Researcher: How does a nanobody grip an exposed strand, with its backbone polar groups, flanked by aromatic rings, prolines and acidic side chains? The target is an Immunity protein 35 domain-containing protein from Pseudomonas.

Target: MISFEESLDMVINHLSKSPMPLVITYSEGFPDGWLFCFNSKQYVETGDFSFQLVGNGPIFVDKDTGELHFFGTALPPKEYVEEYSLRKRDKK

Starting nanobody: EVQLVESGGGLVQTGDSLRLSCAASGSSLFILQMAWFRQAPGKQRELVARVTIYGRTNYADFAKVRFTISRDTAKQTVYLQMSSLRPEDTAVYYCAVLANSFSYWGQGTQVTVSS

Co-folded model of the target and the binder:
């Protein structure tokens, strides 16, 4: 089981591989892990919506496995997390 | 999910001031951007102002002179100081967390400005 700080470092490392500068904009804890939202650094710094990414679904880190899971944007993030947790319980 | 609770709304007269507050709470919560939006009857919800954890602010044109957004990061709380209120400022004011293309919303606080 990993810590929040470890999960944060893993996500920062993943985002750093993008040729476009990305920043975490939001995180939230859940029973099975942590959710991280992100956007372009330029959008955050300027407030200019022309730099706002779309289709940049959140990253979920499973606290038991340390695996990164990439969700979509068609649903609220909580629904993706709930679906993930249900599948996790069903497979175990 | 983040819980957002707005307060400070009410009925006031033209020219009055009001200060709105919104507290955010949740587990392992990090919030880079908080904002105020408003929605008048029959209109679309519109941005009033936003503020980042670093103190950078952006305002809608109608708010630039009369409204001030501020944030207390330690309390996870955002404020909207509204001055020189006008009847056209009558709306439900919503606190928002701007996560990505999806945002989280409070239930809103009503501001009514009589002539």
């Amino acid at each position: 089981m990993i810590s929040f700080e470890e999960s944060l470092d893993m996500v920062i490392n993943h985002l750093s591989k993008s040729p476009m500068p990305l920043v975490i904009t939001y995180s939230e804890g859940f029973p099975d892990g942590w959710l991280f939202c992100f956007n372009s650094k330029q959008y955050v710094e300027t407030g200019d919506f022309s730099f706002q990414l779309v289709g940049n679904g959140p990253i979920f880190v499973d606290k038991d496995t340390g695996e990164l899971h990439f969700f979509g944007t068609a649903l609220p993030p909580k629904e993706y997390v709930e679906e993930y947790s249900l599948r996790k319980r069903d497979k175990k | 999910e983040v819980q957002l609770v707005e307060s400070g709304g009410g009925l006031v007269q033209t020219g009055d001031s009001l200060r709105l507050s919104c507290a955010a709470s949740g587990s392992s919560l990090f919030i880079l951007q908080m904002a105020w939006f408003r929605q008048a009857p029959g209109k679309q919800r519109e941005l009033v102002a936003r503020v980042t954890i670093y103190g950078r602010t952006n305002y809608a044109d109608f708010a630039k002179v009369r409204f001030t957004i501020s944030r207390d990061t330690a309390k996870q709380t955002v404020y909207l100081q509204m001055s020189s209120l006008r009847p056209e400022d009558t709306a439900v004011y919503y606190c928002a967390v701007l996560a990505n293309s999806f945002s989280y919303w409070g239930q809103g606080t009503q501001v009514t400005v009589s002539s």

Modeller: Every structure here is computed, as is every verdict on whether binding rises, falls or holds. Nanobody numbering is sequential, and each mutant is compared with the working design, the best so far.

Researcher: Is glutamate in place of the binder's Asn100, in CDR3, expected to enhance or reduce affinity?

Modeller: It is expected to reduce it. Asparagine rests against target Cys37 and hydrogen-bonds to the Asn56 backbone. Glutamate bonds to target Thr25 and Asn39 instead, apparently a poor trade.

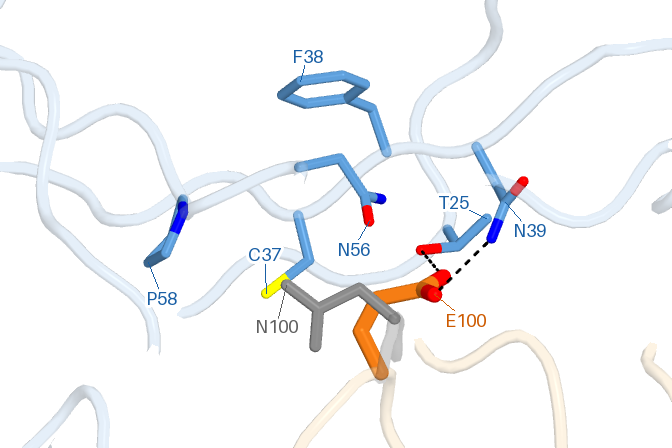
Glutamate in place of Asn100 near target Thr25, Cys37, Asn39 and Asn56, with the old side chain gray, the new orange and the target blue. Each close-up shows one of several predicted models, with close polar atoms joined by dashes; some don't hold up in repeat predictions, and the text doesn't count them.

Researcher: Is threonine in place of Asn58, in CDR2, a gain or a loss?

Modeller: A predicted gain, so it joins the working design. Asparagine bonds to the backbone of target Thr46, whereas threonine only grazes Thr46 and Gly47 here. The contacts don't explain the benefit.

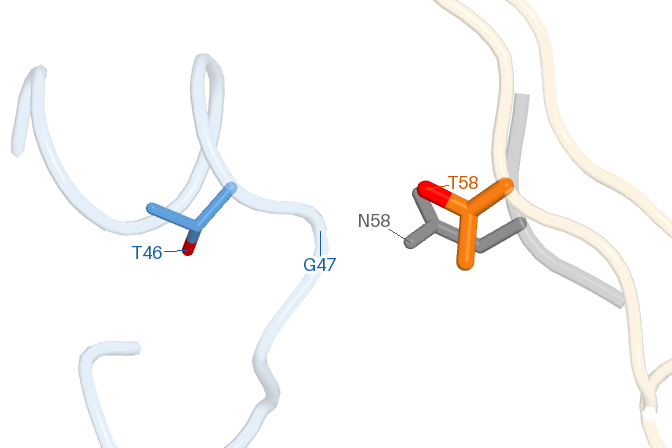
Threonine in place of Asn58 beside target Thr46 and Gly47.

Researcher: Could isoleucine in place of Ser28, in CDR1, with serine in place of Arg56, in CDR2, give a tighter hold?

Modeller: No, the predicted hold stays similar, and neither is kept. Position 28 leaves target Phe4 and Ser27 for Tyr26, while binder Leu29 moves from Tyr26 to Phe4. Serine keeps arginine's bond to the target Glu45 backbone but loses its packing.

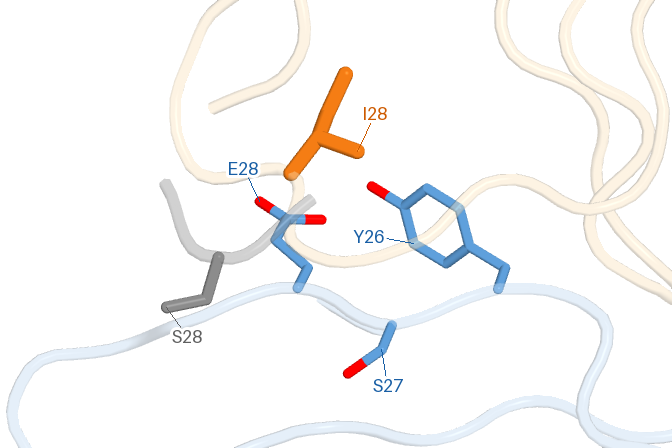
Isoleucine in place of Ser28 near target Tyr26, Ser27 and Glu28, with the old binder laid onto the new pose.

Researcher: With glutamine in place of Ser28 and aspartate in place of Phe30, is the binder stronger or weaker?

Modeller: Far weaker in the prediction, with no reliable pose. Binder Phe30 lies across target Ile24, Thr25 and Tyr26. Replacing that ring with a charge plausibly hurts, though glutamine may contribute.

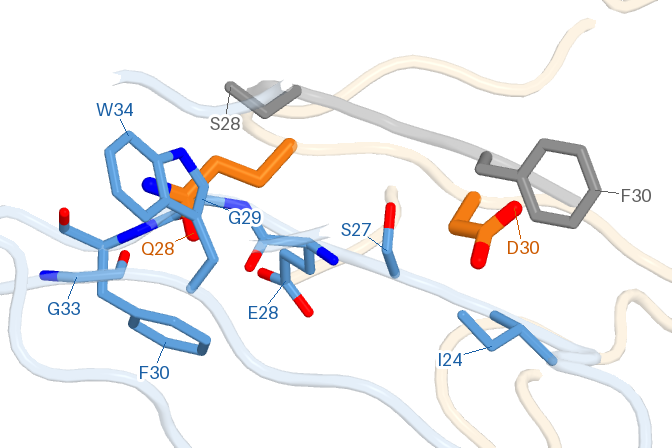
Aspartate in place of Phe30 and glutamine in place of Ser28, laid onto the earlier pose near target Ile24, Ser27 and Trp34.

Researcher: With leucine in place of Ile31, is binding tightened or loosened?

Modeller: Greatly loosened, as modelled. Both isomers touch target Tyr26, and the only contact lost is binder Glu1 against target Lys78, which hardly explains so much. Perhaps isoleucine's branching near the backbone helps shape CDR1.

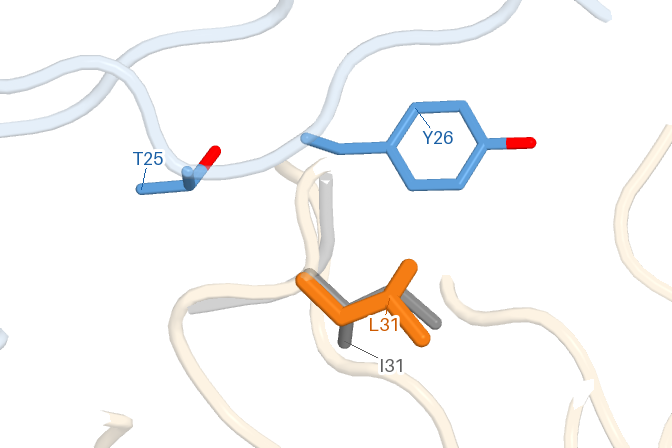
Leucine in place of Ile31 beside target Thr25 and Tyr26.

Researcher: Do tyrosine in place of Ile31 and alanine in place of Asn100 make it stickier?

Modeller: No, it is predicted to be far less sticky, and its placement is uncertain. Tyrosine may be too bulky beside target Tyr26, and alanine cannot make asparagine's side-chain bond to target Asn56. Their effects cannot be separated.

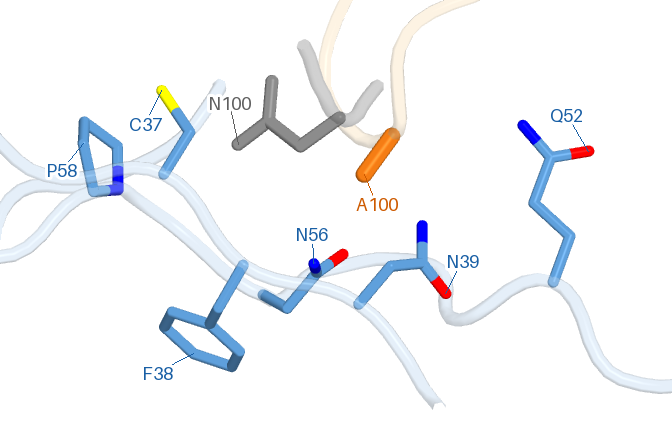
Alanine in place of Asn100 near target Cys37, Asn39 and Asn56.

Researcher: Should glutamate in place of Arg50, with threonine in place of Asn100, enhance or reduce affinity?

Modeller: A large reduction is expected, with no dependable pose. Arg50, in CDR2, donates a hydrogen bond to the backbone of target Val44, which glutamate cannot do. Asparagine's contacts with target Cys37 and Asn56 are also at stake.

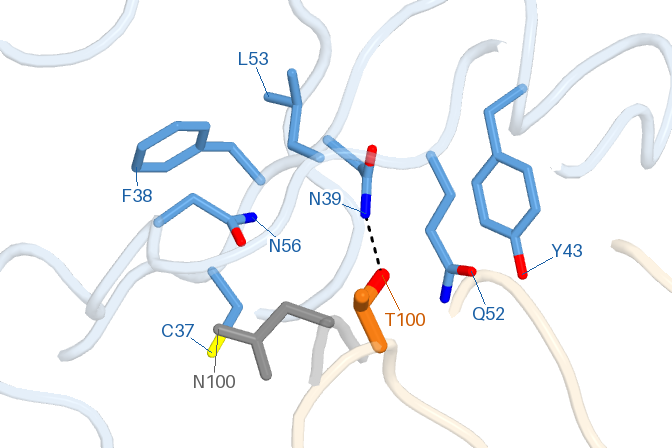
Threonine in place of Asn100 near target Cys37, Asn39 and Asn56.

Researcher: Is methionine in place of Ser28, with asparagine in place of Leu32, a gain or a loss?

Modeller: A computed gain, and both are carried forward. Methionine settles against target Tyr26, and binder Leu29 shifts to target Phe4. Asparagine gives up leucine's contact with target Val44, keeps the backbone pairing with Thr25 and adds a bond to the Ile24 backbone. Either change could be responsible.

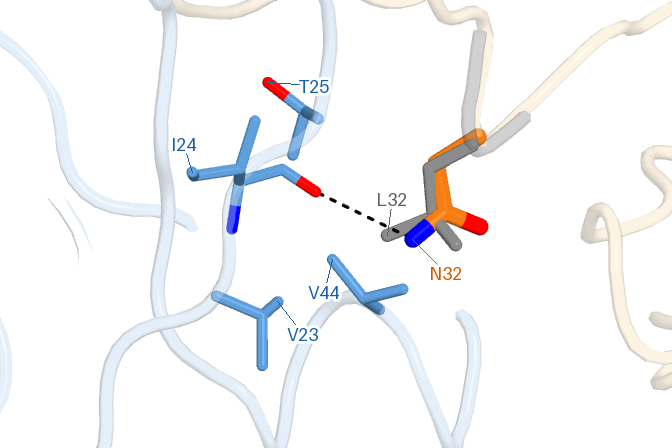
Asparagine in place of Leu32 beside target Ile24, Thr25 and Val44.

Researcher: Could serine in place of Arg50, arginine in place of Leu98, aspartate in place of Asn100 and tyrosine in place of Ser101 tighten the hold?

Modeller: No, the predicted hold is much looser, without a trustworthy pose. Serine is probably too short for arginine's bonds to the target Val44 and Glu45 backbone. CDR3 also gains charges near target Thr25 and Cys37, so no single cause stands out.

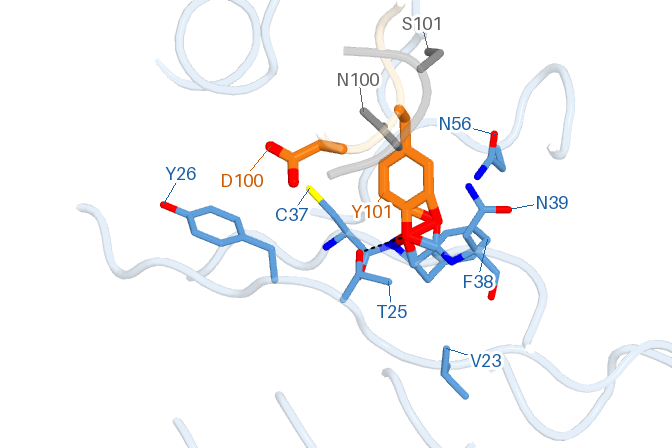
Aspartate in place of Asn100 and tyrosine in place of Ser101 near target Thr25, Cys37 and Asn56.

Researcher: Is the mutant with leucine in place of Gln33, phenylalanine in place of Tyr54, glycine in place of Asn100 and tyrosine in place of Ser101 stronger or weaker?

Modeller: Stronger, by prediction, and all four enter the working design. Where serine only brushed target Thr73, tyrosine fits against Pro58, Thr73 and Pro77 and bonds to the Leu75 backbone. Aromatic rings suit proline surfaces, and glycine, which sheds asparagine's contacts, may make room. Leucine keeps target Val44 but loses Tyr43, and position 54 has no lasting contact either way. The credit belongs to the set.

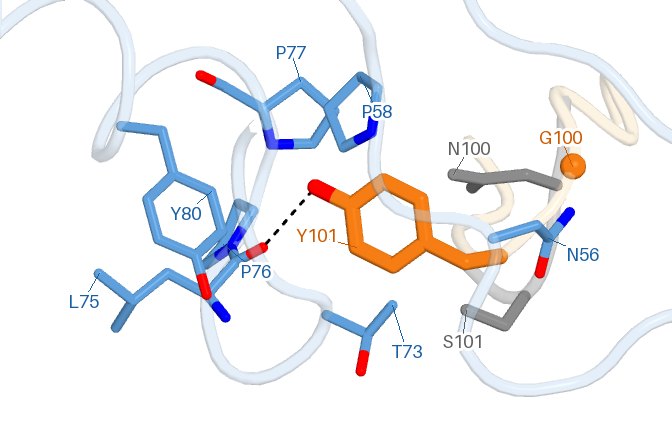
Tyrosine in place of Ser101 and glycine in place of Asn100 near target Pro58, Thr73, Leu75 and Pro77.

Researcher: Does aspartate in place of Ala99 tighten or loosen binding?

Modeller: It loosens modelled binding greatly. Alanine nestles against target Tyr26 and Cys37, its backbone bonded to Thr25. Aspartate merely touches Thr25, and binder Val97 loses Tyr26 too. This nonpolar spot seems to reject a charge.

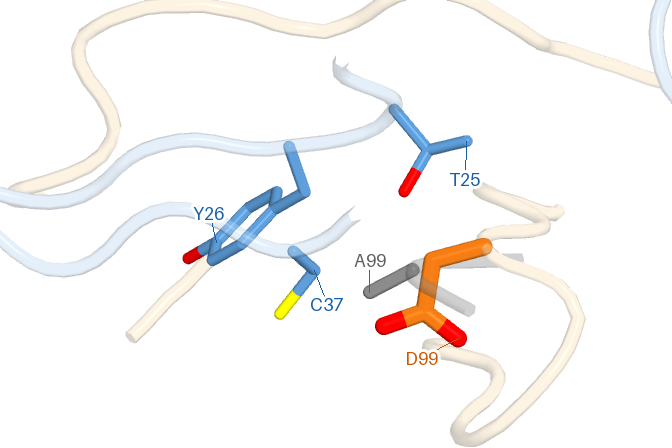
Aspartate in place of Ala99 beside target Thr25, Tyr26 and Cys37.

Researcher: Do glycine in place of Ser27, tryptophan in place of Leu29, serine in place of Arg50 and tryptophan in place of Tyr104 make it stickier?

Modeller: No, far less sticky, the prediction says. Glycine loses hydrogen bonds to target Glu28 and Gly29, and serine loses those to the Tyr43 and Val44 backbone. Trp29 exchanges target Phe4 for Trp34, and Trp104 adds Pro77, but the extra ring surface apparently cannot compensate.

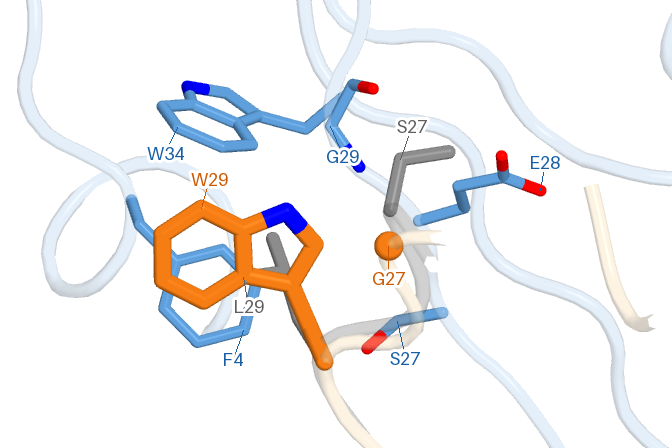
Tryptophan in place of Leu29 and glycine in place of Ser27 near target Phe4, Glu28 and Trp34.

Researcher: Are arginine in place of Ser27, isoleucine in place of Val97, glutamate in place of Leu98 and leucine in place of Ala99 expected to enhance or reduce affinity?

Modeller: They are expected to reduce it. Arginine forms a salt bridge with target Glu28, glutamate bonds to Tyr43, and positions 97 and 99 stay on Tyr26. However, binder Arg50 loses its bonds to the target backbone, which may outweigh the additions.

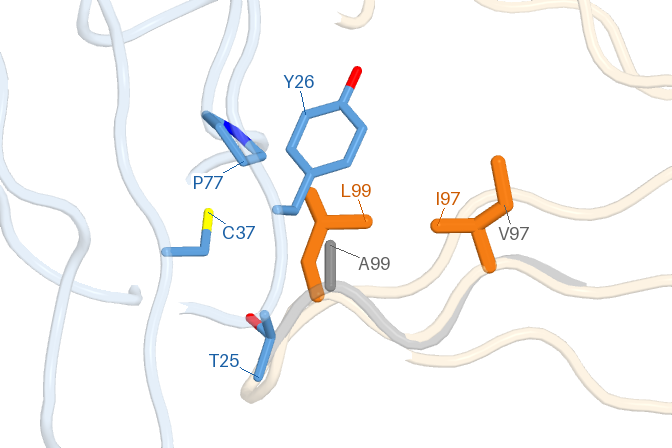
Leucine in place of Ala99 and isoleucine in place of Val97 near target Thr25, Tyr26 and Cys37.

Researcher: Are glutamate in place of Leu29, asparagine in place of Phe30, glutamate in place of Leu33 and aspartate in place of Gly100 a gain or a loss?

Modeller: A heavy predicted loss, with no convincing pose. Nonpolar partners for target Phe4, Tyr26 and Val44 turn polar together. The added negative charge may also be unwelcome near target Glu28 and Glu45.

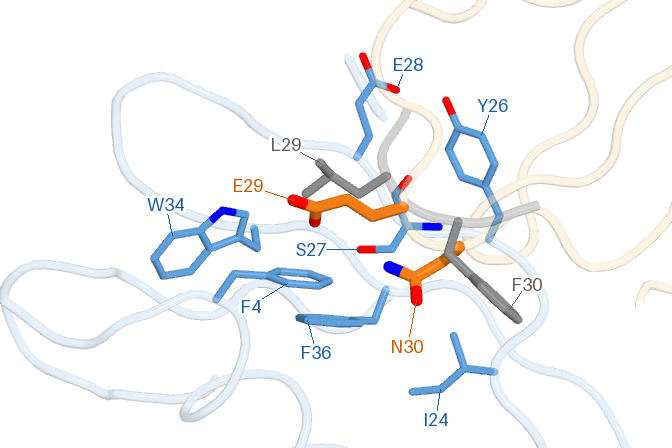
Glutamate in place of Leu29 and asparagine in place of Phe30, laid onto the earlier pose near target Phe4, Tyr26 and Glu28.

Researcher: Could phenylalanine in place of both Leu29 and Asn32 give a tighter hold?

Modeller: No, the computed hold is looser. Both keep their backbone pairing, and the rings add target Trp34 and Val44, respectively. Yet binder Leu33 and Thr52 lose Val44, and Thr58 loses a bond it has by now formed to target Thr46. Phe32 may be crowding its neighbours.

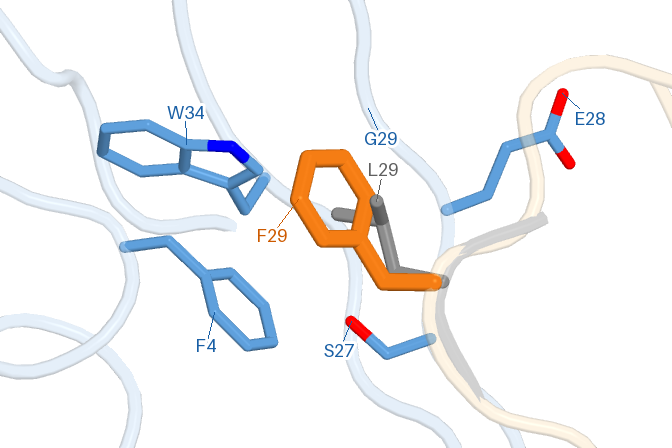
Phenylalanine in place of Leu29 near target Phe4, Glu28 and Trp34.

Researcher: With threonine in place of Ile31, is the binder stronger or weaker?

Modeller: It is predicted to be much weaker. Threonine is branched like isoleucine, but smaller and polar, and scarcely reaches target Tyr26. Taken with leucine's result, this suggests that both shape and nonpolar bulk matter.

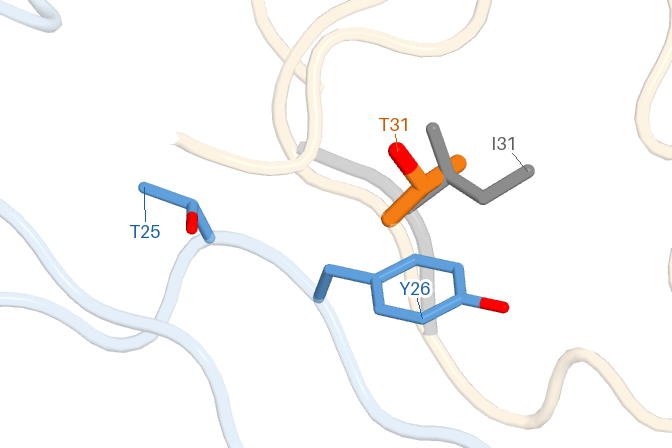
Threonine in place of Ile31 beside target Thr25 and Tyr26.

Researcher: With aspartate in place of Met28 and proline in place of Tyr101, is binding tightened or loosened?

Modeller: Loosened, as modelled. Aspartate leaves target Tyr26 for Phe4 and Trp34, and binder Ser27 loses target Glu28. Proline touches target Asn56 and Thr73 but gives up Pro58, Pro77 and the Leu75 bond. Either change could account for the drop.

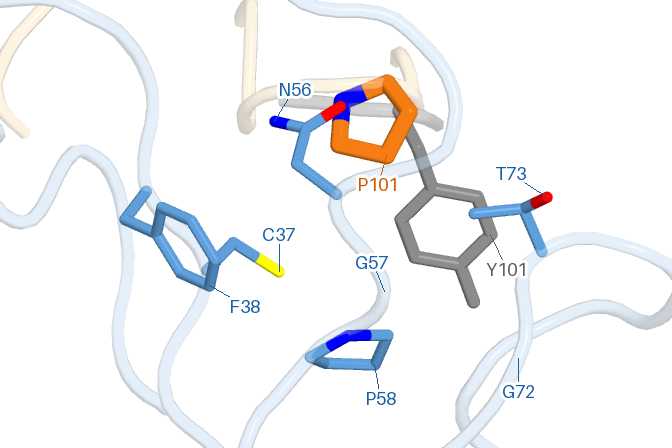
Proline in place of Tyr101 near target Asn56, Pro58 and Thr73.

Researcher: Which design comes out best overall?

Modeller: The working design with Met28, Asn32, Leu33, Phe54, Thr58, Gly100 and Tyr101. It is predicted to bind far better than the starting nanobody, with a confidently modelled interface.

Its sequence: EVQLVESGGGLVQTGDSLRLSCAASGSMLFINLMAWFRQAPGKQRELVARVTIFGRTTYADFAKVRFTISRDTAKQTVYLQMSSLRPEDTAVYYCAVLAGYFSYWGQGTQVTVSS

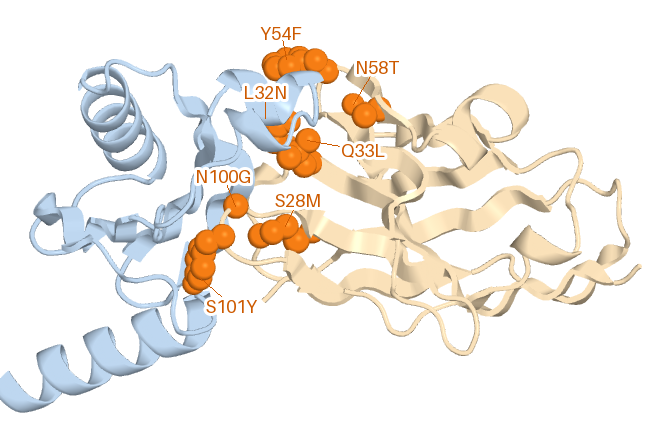
The whole final complex, with the target pale blue, the binder pale orange and the changed side chains as orange spheres.

Researcher: What does this target want from a binder?

Modeller: The predictions favor CDR1 pairing backbone to backbone with target Thr25, Ser27 and Gly29, while binder Met28, Phe30, Ile31, Val97, Ala99 and Tyr104 surround target Tyr26 with largely nonpolar surface. The clearest preferences are isoleucine at 31, alanine over aspartate at 99 and threonine over asparagine at 58.

With less certainty, they favor binder Arg50 donating bonds to the target Tyr43 and Val44 backbone, leucines at 29 and 33 against target Phe4 and Val44, and Gly100 followed by aromatic Tyr101 and Phe102 on the target's prolines. They disfavor acidic side chains at 99 or 100, polar replacements around target Tyr26, and larger rings or new bonds that come at the cost of existing contacts.